The target is a STAS/SEC14 domain-containing protein from Chondromyces. Its binding site is a mostly helical surface of nonpolar and charged residues, and the binder is a nanobody.

Target sequence: MIEDSFGKHHLRYTAPALIEFTVRGPISEQDAVGITGFITEHTRTQPDVLVLVDVTEMGSMSPGARKLAAVSAEQVAYRVLAFHGASFQTRLLVTLTIGAMRLLSDSNHEVRFFKSPTEARTWIEARHHALYAAVPTRRSGTF

Starting nanobody: EVQLVESGGGLVQAGGSLRLSCVASGIGANLGQMAWYRQPPGNERDWVATIVKDFPVYADSVKGRFTVSRDNAKNTLYLQMNSLEPEDTATYYCWDFGRGIWGQGTLVTVSS

Predicted starting complex, target first:
């Protein structure tokens, strides 16, 4: 498990391919550089990347930060993005950002919103386990 | 097997300019998400600038003075540093996010 912070935002990496991202306040371009860099660095070799995002305290996201997230998505094999704590405004912002990611990266990933942080965590941890523990002669965290 | 090699560092007076290069060897492919970091003497590495495709992002301390760019045909990342200040003195490193590798660094010293 590896953790880091960029501005007030917190990230946790759990091998082989789970990222937990806690948003606290506005996301600047500099924050987005750190966030996208952390995700790319720790998941660059994984075929199915899962991200759990707590957006309860999410503020605005600059146009540059949104664009950087979208263009950076080409370098990460996102499979699942699970969100909890979204207000109506936050859900719109997230949906627009994900739309841009799909257009720029041609990605095919699942997006889910949960009302409960516990439900979101339980669900994505089960998905993470299923994707990486299903092979009888398992390959370790490198593909 | 893949290496990043920085060059272009040196001694320059305040207000001067330098252009750093980072050449990726042994890959034969396009650069992905790349960054410049710097490590001032006795301090941790600080982020300077990132480029993804043709979209650059800069640390506030260098905005308007530094320009990151790349030449994909040469697998080379550039950092044009203008209006240098003594606080810019550091070893400058390039970083390849997709490969998880650092260059060896190039020393920039800005005198008063």
């Amino acid at each position: 498990m590896i953790e880091d912070s960029f501005g007030k935002h917190h990230l946790r990496y759990t091998a082989p391919a789970l990222i937990e991202f806690t948003v606290r306040g506005p996301i600047s371009e500099q924050d987005a550089v750190g966030i996208t860099g952390f995700i790319t660095e720790h998941t660059r070799t994984q075929p199915d990347v899962l991200v759990l995002v707590d957006v309860t305290e999410m503020g605005s996201m600059s146009p540059g930060a949104r664009k950087l997230a979208a263009v950076s998505a080409e370098q990460v094999a996102y499979r699942v993005l699970a969100f909890h704590g979204a207000s109506f405004q936050t859900r719109l912002l997230v949906t627009l950002t994900i739309g841009a990611m799909r257009l720029l990266s041609d990605s095919n990933h699942e997006v889910r919103f949960f009302k409960s942080p516990t439900e979101a965590r339980t669900w994505i941890e089960a998905r993470h386990h299923a994707l990486y523990a299903a092979v009888p002669t398992r390959r370790s965290g490198t593909f | 097997e893949v290496q990043l090699v920085e060059s272009g560092g040196g001694l320059v007076q305040a207000g001067g300019s330098l252009r750093l290069s980072c050449v990726a060897s042994g890959i034969g492919a396009n650069l992905g998400q790349m960054a410049w970091y710097r490590q001032p003497p006795g301090n941790e590495r600080d982020w300077v600038a990132t480029i993804v495709k043709d979209f650059p992002v800069y640390a506030d301390s260098v905005k308007g003075r530094f320009t990151v760019s790349r030449d994909n045909a040469k697998n080379t990342l550039y950092l044009q540093m203008n209006s240098l200040e003594p606080e810019d003195t550091a070893t400058y490193y390039c970083w390849d996010f997709g490969r998880g590798i650092w260059g060896q660094g190039t020393l920039v010293t800005v005198s008063s």

Numbering is sequential along each chain rather than by an antibody scheme, and residues belong to the nanobody unless assigned to the target. Every structure and binding effect described here is computed, not measured.

## Variant 1: F55H and F97I

F55H replaces a CDR2 ring lying against target G64, K67 and L68, and F97I a CDR3 ring resting on target G37. Predicted affinity is lower than for the starting nanobody, which remains the working design. No reliable pose emerges, and lost packing at either position could be responsible.

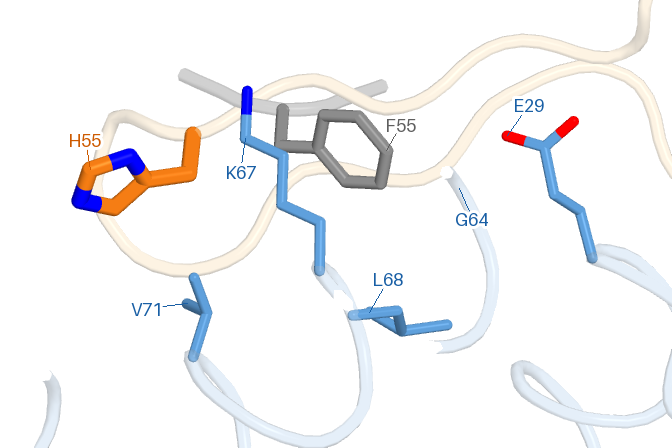
F55H near target G64, K67 and L68, with the old side chain gray, the new one orange and target residues blue. Here and below, any dashes link polar atoms that lie close in one sampled model; the description keeps to bonds found in a majority of the models.

## Variant 2: V57M and G100Q

V57M lengthens a CDR2 residue touching target E29 and V33, while G100Q adds a side chain where CDR3 grazes target R44. Predicted binding is reduced. The nanobody cannot be placed with confidence, so the cause is unresolved.

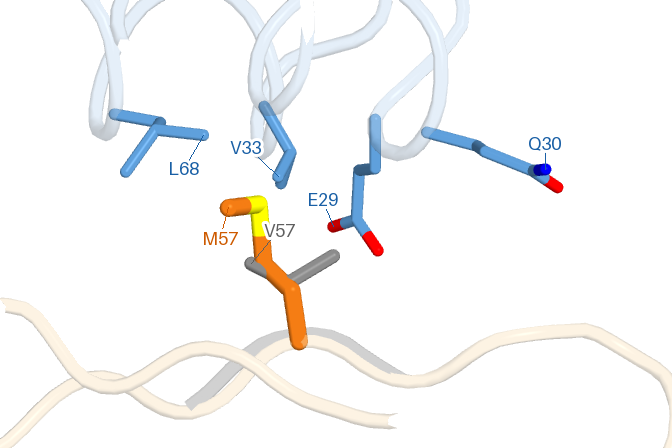
V57M laid onto the working design's pose, near target E29, V33 and L68.

## Variant 3: K53R and V57L

In CDR2, K53R changes a lysine salt-bridged to target E74, and V57L enlarges the valine against target E29 and V33. This variant is a far better predicted binder and becomes the working design.

R53 keeps the salt bridge and adds target V71, while L57 retains target E29 and trades V33 for G64 and L68. Some contacts elsewhere disappear, including the hydrogen bond from Q33 to target T36. Longer reach toward nonpolar helix surface probably helps, although neither substitution can be credited alone.

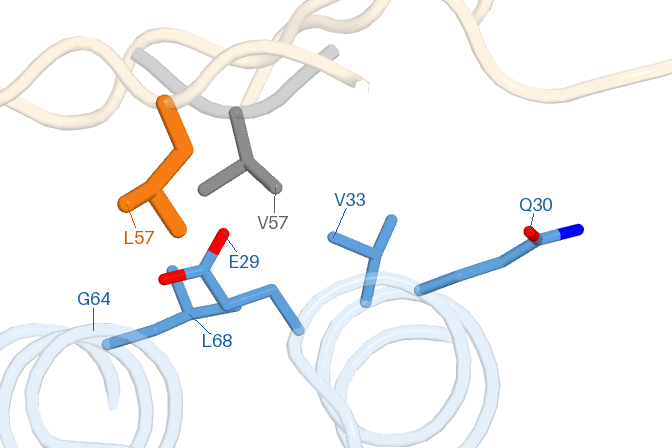
V57L among target E29, V33, G64 and L68.

## Variant 4: Q33W

Q33W replaces a CDR1 glutamine that now hydrogen-bonds to target S72 and touches target Q75. Predicted affinity is higher, and W33 joins R53 and L57 in the working design.

The tryptophan spans target L68, V71, S72, E74 and Q75 and hydrogen-bonds to E74. The G98 backbone gains a hydrogen bond to target Q75, though T50, V52 and F55 each lose some packing. A broad ring carrying an NH donor plausibly suits this partly nonpolar, partly polar patch.

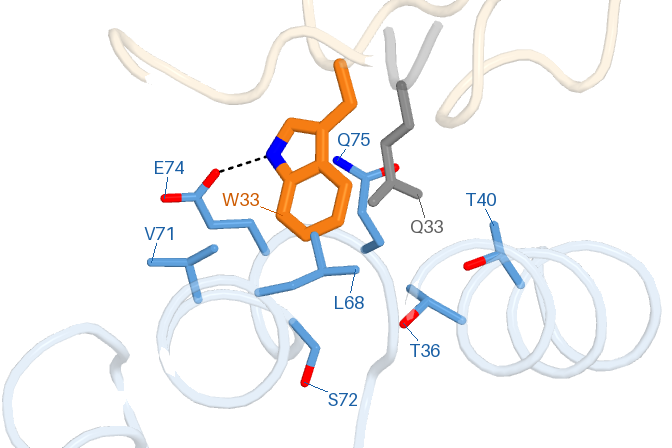
Q33W beside target L68, V71, S72, E74 and Q75.

## Variant 5: R99A

R99A shortens a CDR3 arginine that only brushes target R44. The substitution is predicted to be strongly deleterious. A99 is similarly peripheral, so direct contacts do not explain the drop. W33 packing on target E74 and the G98 bond to target Q75 are lost, suggesting an indirect effect on loop position.

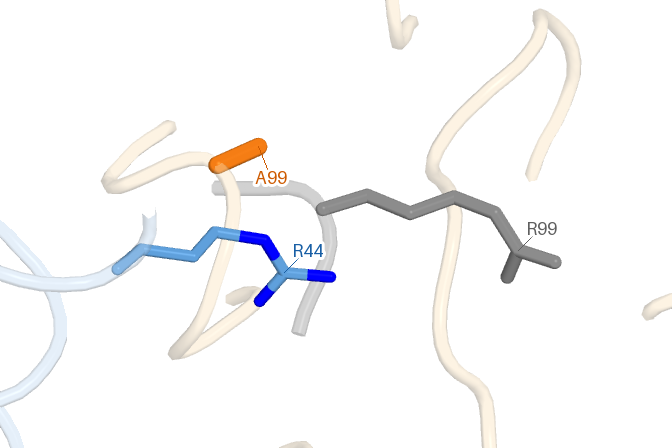
R99A near target R44.

## Variant 6: G32N and F97I

G32N alters a CDR1 glycine with no persistent target contact. F97I replaces a residue that rests on target G37 and hydrogen-bonds through its backbone to target R44. The variant is a poorer predicted binder.

N32 also lacks a lasting contact, I97 touches target T36 in place of its former partners, and G98 loses its bond to target Q75. CDR3 may sit less well, but a cost from replacing the flexible glycine is also possible.

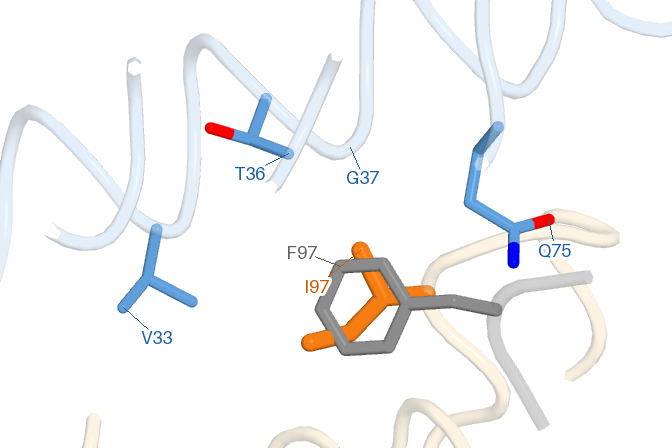
F97I near target V33, T36 and G37.

## Variant 7: L57E

L57E puts a carboxylate where leucine meets target E29, G64 and L68. Predicted affinity is much lower, and no dependable pose is found. Glutamate probably sacrifices nonpolar packing while bringing like charge close to target E29.

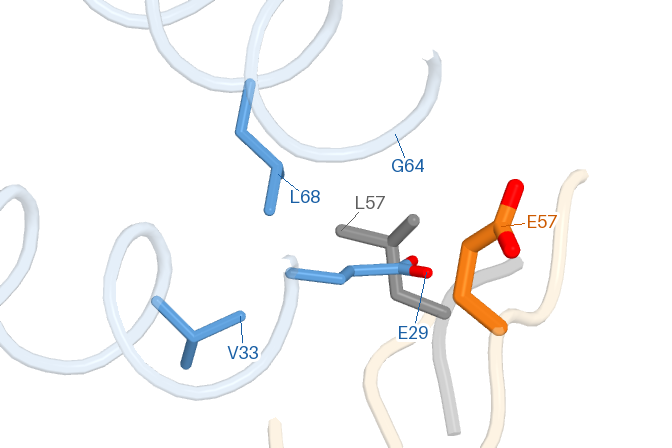
L57E beside target E29, G64 and L68.

## Variant 8: R53H and L57K

R53H replaces the arginine that touches target V71 and pairs with target E74, and L57K the leucine against target E29, G64 and L68. Predicted binding is greatly reduced, with the pose left uncertain. The shorter, mostly neutral histidine may forfeit the salt bridge, and lysine may fit leucine's patch poorly.

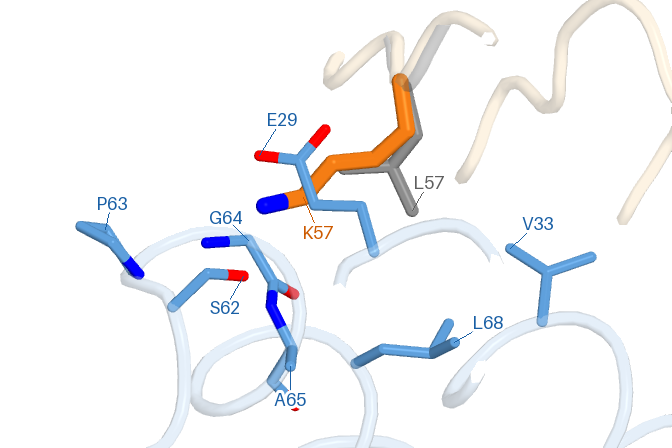
L57K overlaid on the working design's pose, near target E29, G64 and L68.

## Variant 9: F55Q and L57H

F55Q removes a ring now touching only target K67, while L57H changes the contact with target E29, G64 and L68. The pair is predicted to be highly damaging. No trustworthy complex results, but making both positions more polar plausibly weakens CDR2 packing.

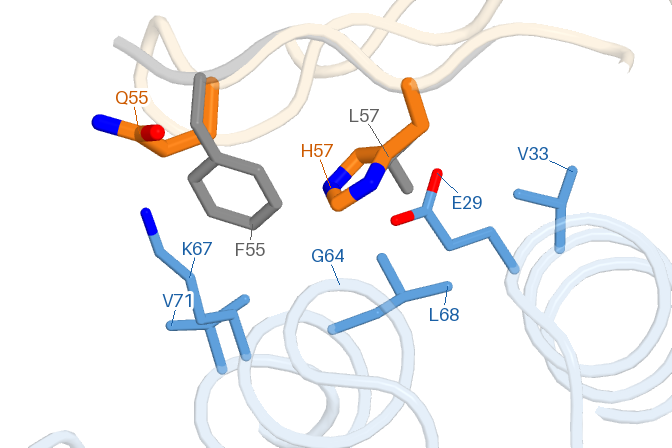
L57H and F55Q laid onto the working design's pose, near target E29, G64, K67 and L68.

## Variant 10: W33M

W33M exchanges the ring covering target L68, V71, S72, E74 and Q75 for a flexible chain. Predicted affinity is far lower. M33 reaches only target S72 and Q75, and G98 loses its backbone bond to target R44. Hydrophobicity alone appears insufficient, since methionine lacks both the breadth and the hydrogen-bond donor of tryptophan.

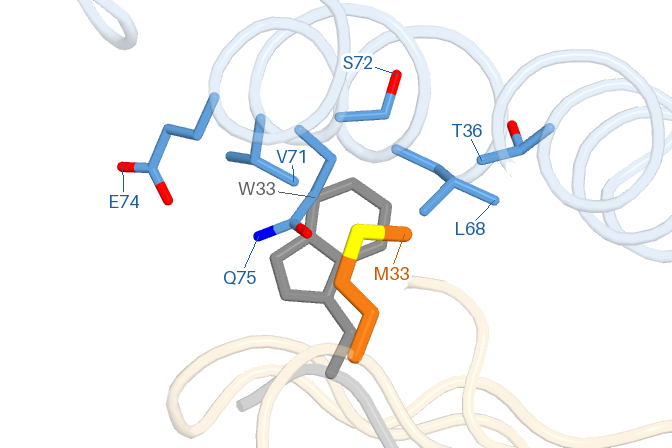
W33M beside target L68, V71, S72, E74 and Q75.

## Variant 11: W95K and G100H

W95K and G100H alter two CDR3 residues in marginal contact with target R44. The variant is a much poorer predicted binder.

K95 finds no stable partner, whereas H100 packs against and hydrogen-bonds to target E41. Meanwhile, W33 loses its hold on target E74, and G98 its bond to target Q75. These losses, or removal of a tryptophan that may support the loop, seem to outweigh the new bond.

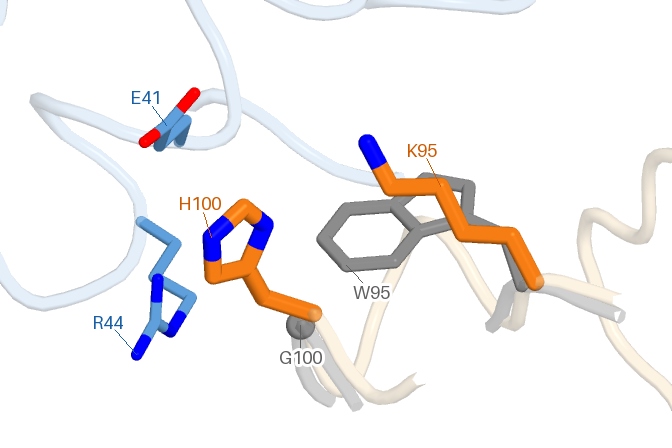
G100H and W95K near target E41 and R44.

## Variant 12: L57S

L57S places a small hydroxyl side chain where leucine contacts target E29, G64 and L68. Predicted binding is sharply reduced, and the nanobody has no well-defined placement. Because serine is uncharged, lost packing seems sufficient to harm this position without any repulsion.

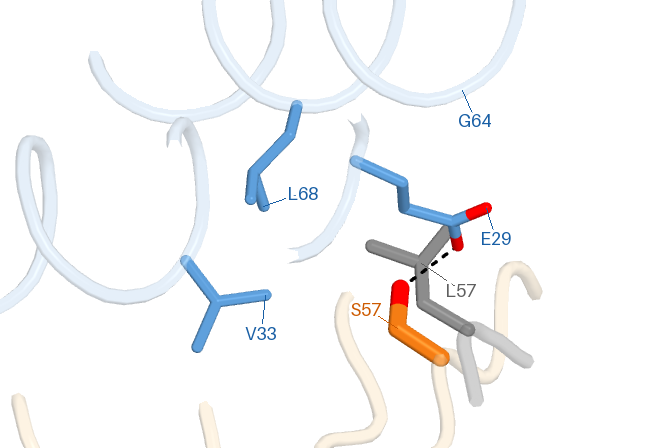
L57S among target E29, G64 and L68.

## Variant 13: F97L

F97L replaces the aromatic residue lying on target G37 and backbone-bonded to target R44. It is predicted to be strongly deleterious. L97 touches target T36 and G37 but loses the backbone bond. Hydrogen bonds from G98 to target R44 and Q75, and from W33 to target E74, also vanish, suggesting that phenylalanine helps align these groups.

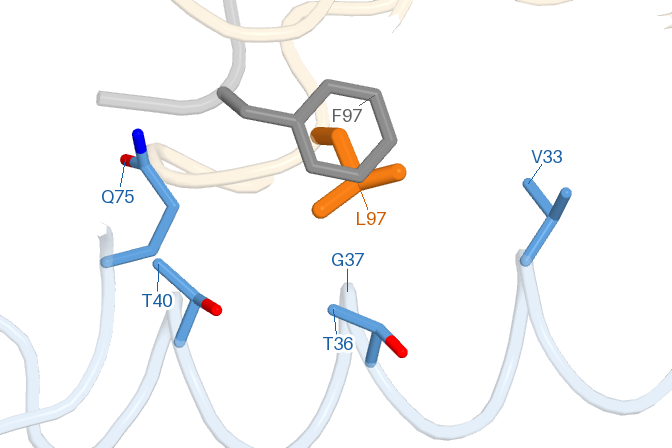
F97L near target T36, G37 and T40.

## Variant 14: F55Y and L57K

F55Y adds a hydroxyl to the ring against target K67, and L57K introduces charge where leucine touches target E29, G64 and L68. Predicted affinity is much lower, with no reliable pose. Lysine, shared with variant 8, is the likelier cause despite the nearby target glutamate, but it is not tested alone.

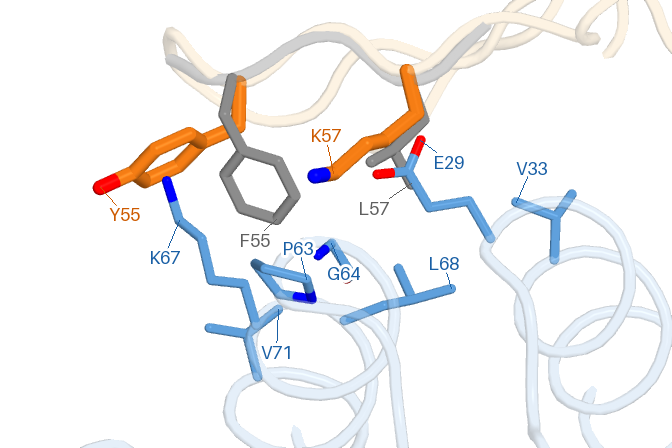
L57K and F55Y overlaid on the working design's pose, near target E29, G64, K67 and L68.

## Variant 15: F97E

F97E makes acidic the residue that rests on target G37 and bonds through its backbone to target R44. Predicted binding is reduced. E97 touches target T40 instead of G37 and keeps the backbone bond, while W33 loses target V71 and E74. The retained bond may explain why glutamate costs less than leucine, although variant 6 loses it and also fares better than F97L.

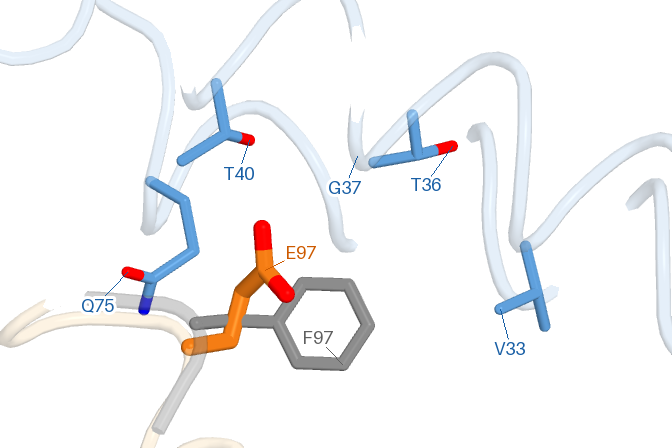
F97E near target T36, G37 and T40.

## Variant 16: W33P and F55L

W33P removes the ring spanning target L68, V71, S72, E74 and Q75, and F55L the ring beside target K67. Together they are predicted to be severely damaging. The bound arrangement is uncertain. Losing tryptophan probably contributes, as in variant 10, and proline may strain the backbone, but the share of F55L is unknown.

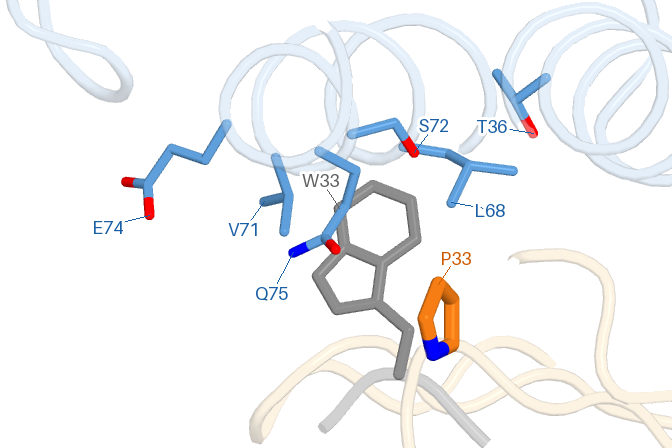
W33P beside target L68, V71, S72, E74 and Q75.

## Variant 17: L57A

L57A trims the leucine contacting target E29, G64 and L68 to a methyl side chain. The variant is a far poorer predicted binder and cannot be positioned reliably. Alanine is nonpolar but presumably too short to reach these residues.

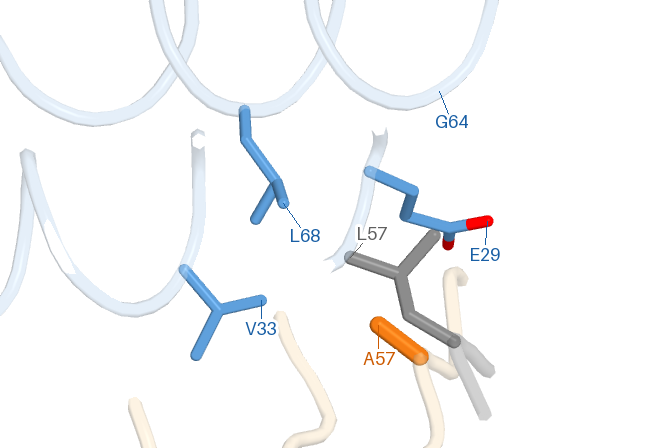
L57A among target E29, G64 and L68.

## Overall result

The best design is variant 4, carrying Q33W, K53R and V57L. It is a far better predicted binder than the starting nanobody, and its interface is modelled with confidence.

Final sequence: EVQLVESGGGLVQAGGSLRLSCVASGIGANLGWMAWYRQPPGNERDWVATIVRDFPLYADSVKGRFTVSRDNAKNTLYLQMNSLEPEDTATYYCWDFGRGIWGQGTLVTVSS

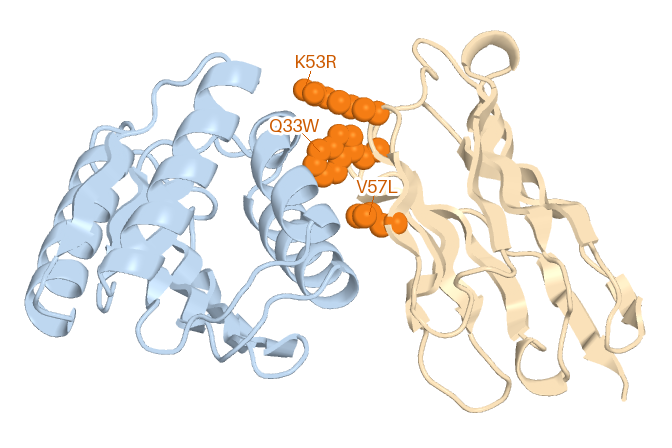
The final complex, with the target pale blue, the nanobody pale orange and the Q33W, K53R and V57L side chains as orange spheres.

## What the predictions favor

The predictions favor broad packing along the target helix from G64 to Q75, supported by polar bonds. Single substitutions give the clearest evidence: a large aromatic donor, tryptophan, at nanobody position 33; a nonpolar side chain of leucine's size at 57; and phenylalanine at 97, over target G37. Arginine at 53 pairs with target E74, although its benefit is not separated from that of L57.

Around these, framework W47 covers target E29, Q30 and V33, V52 meets target L68, and F55 meets target K67. The CDR3 backbone hydrogen-bonds to target R44 and Q75, and keeping R99 is favored despite its minimal contact.

The predictions disfavor small, polar or charged residues at 57, loss of the rings at 33 and 97, and CDR3 substitutions that gain a local contact while giving up hydrogen bonds to target R44, E74 or Q75.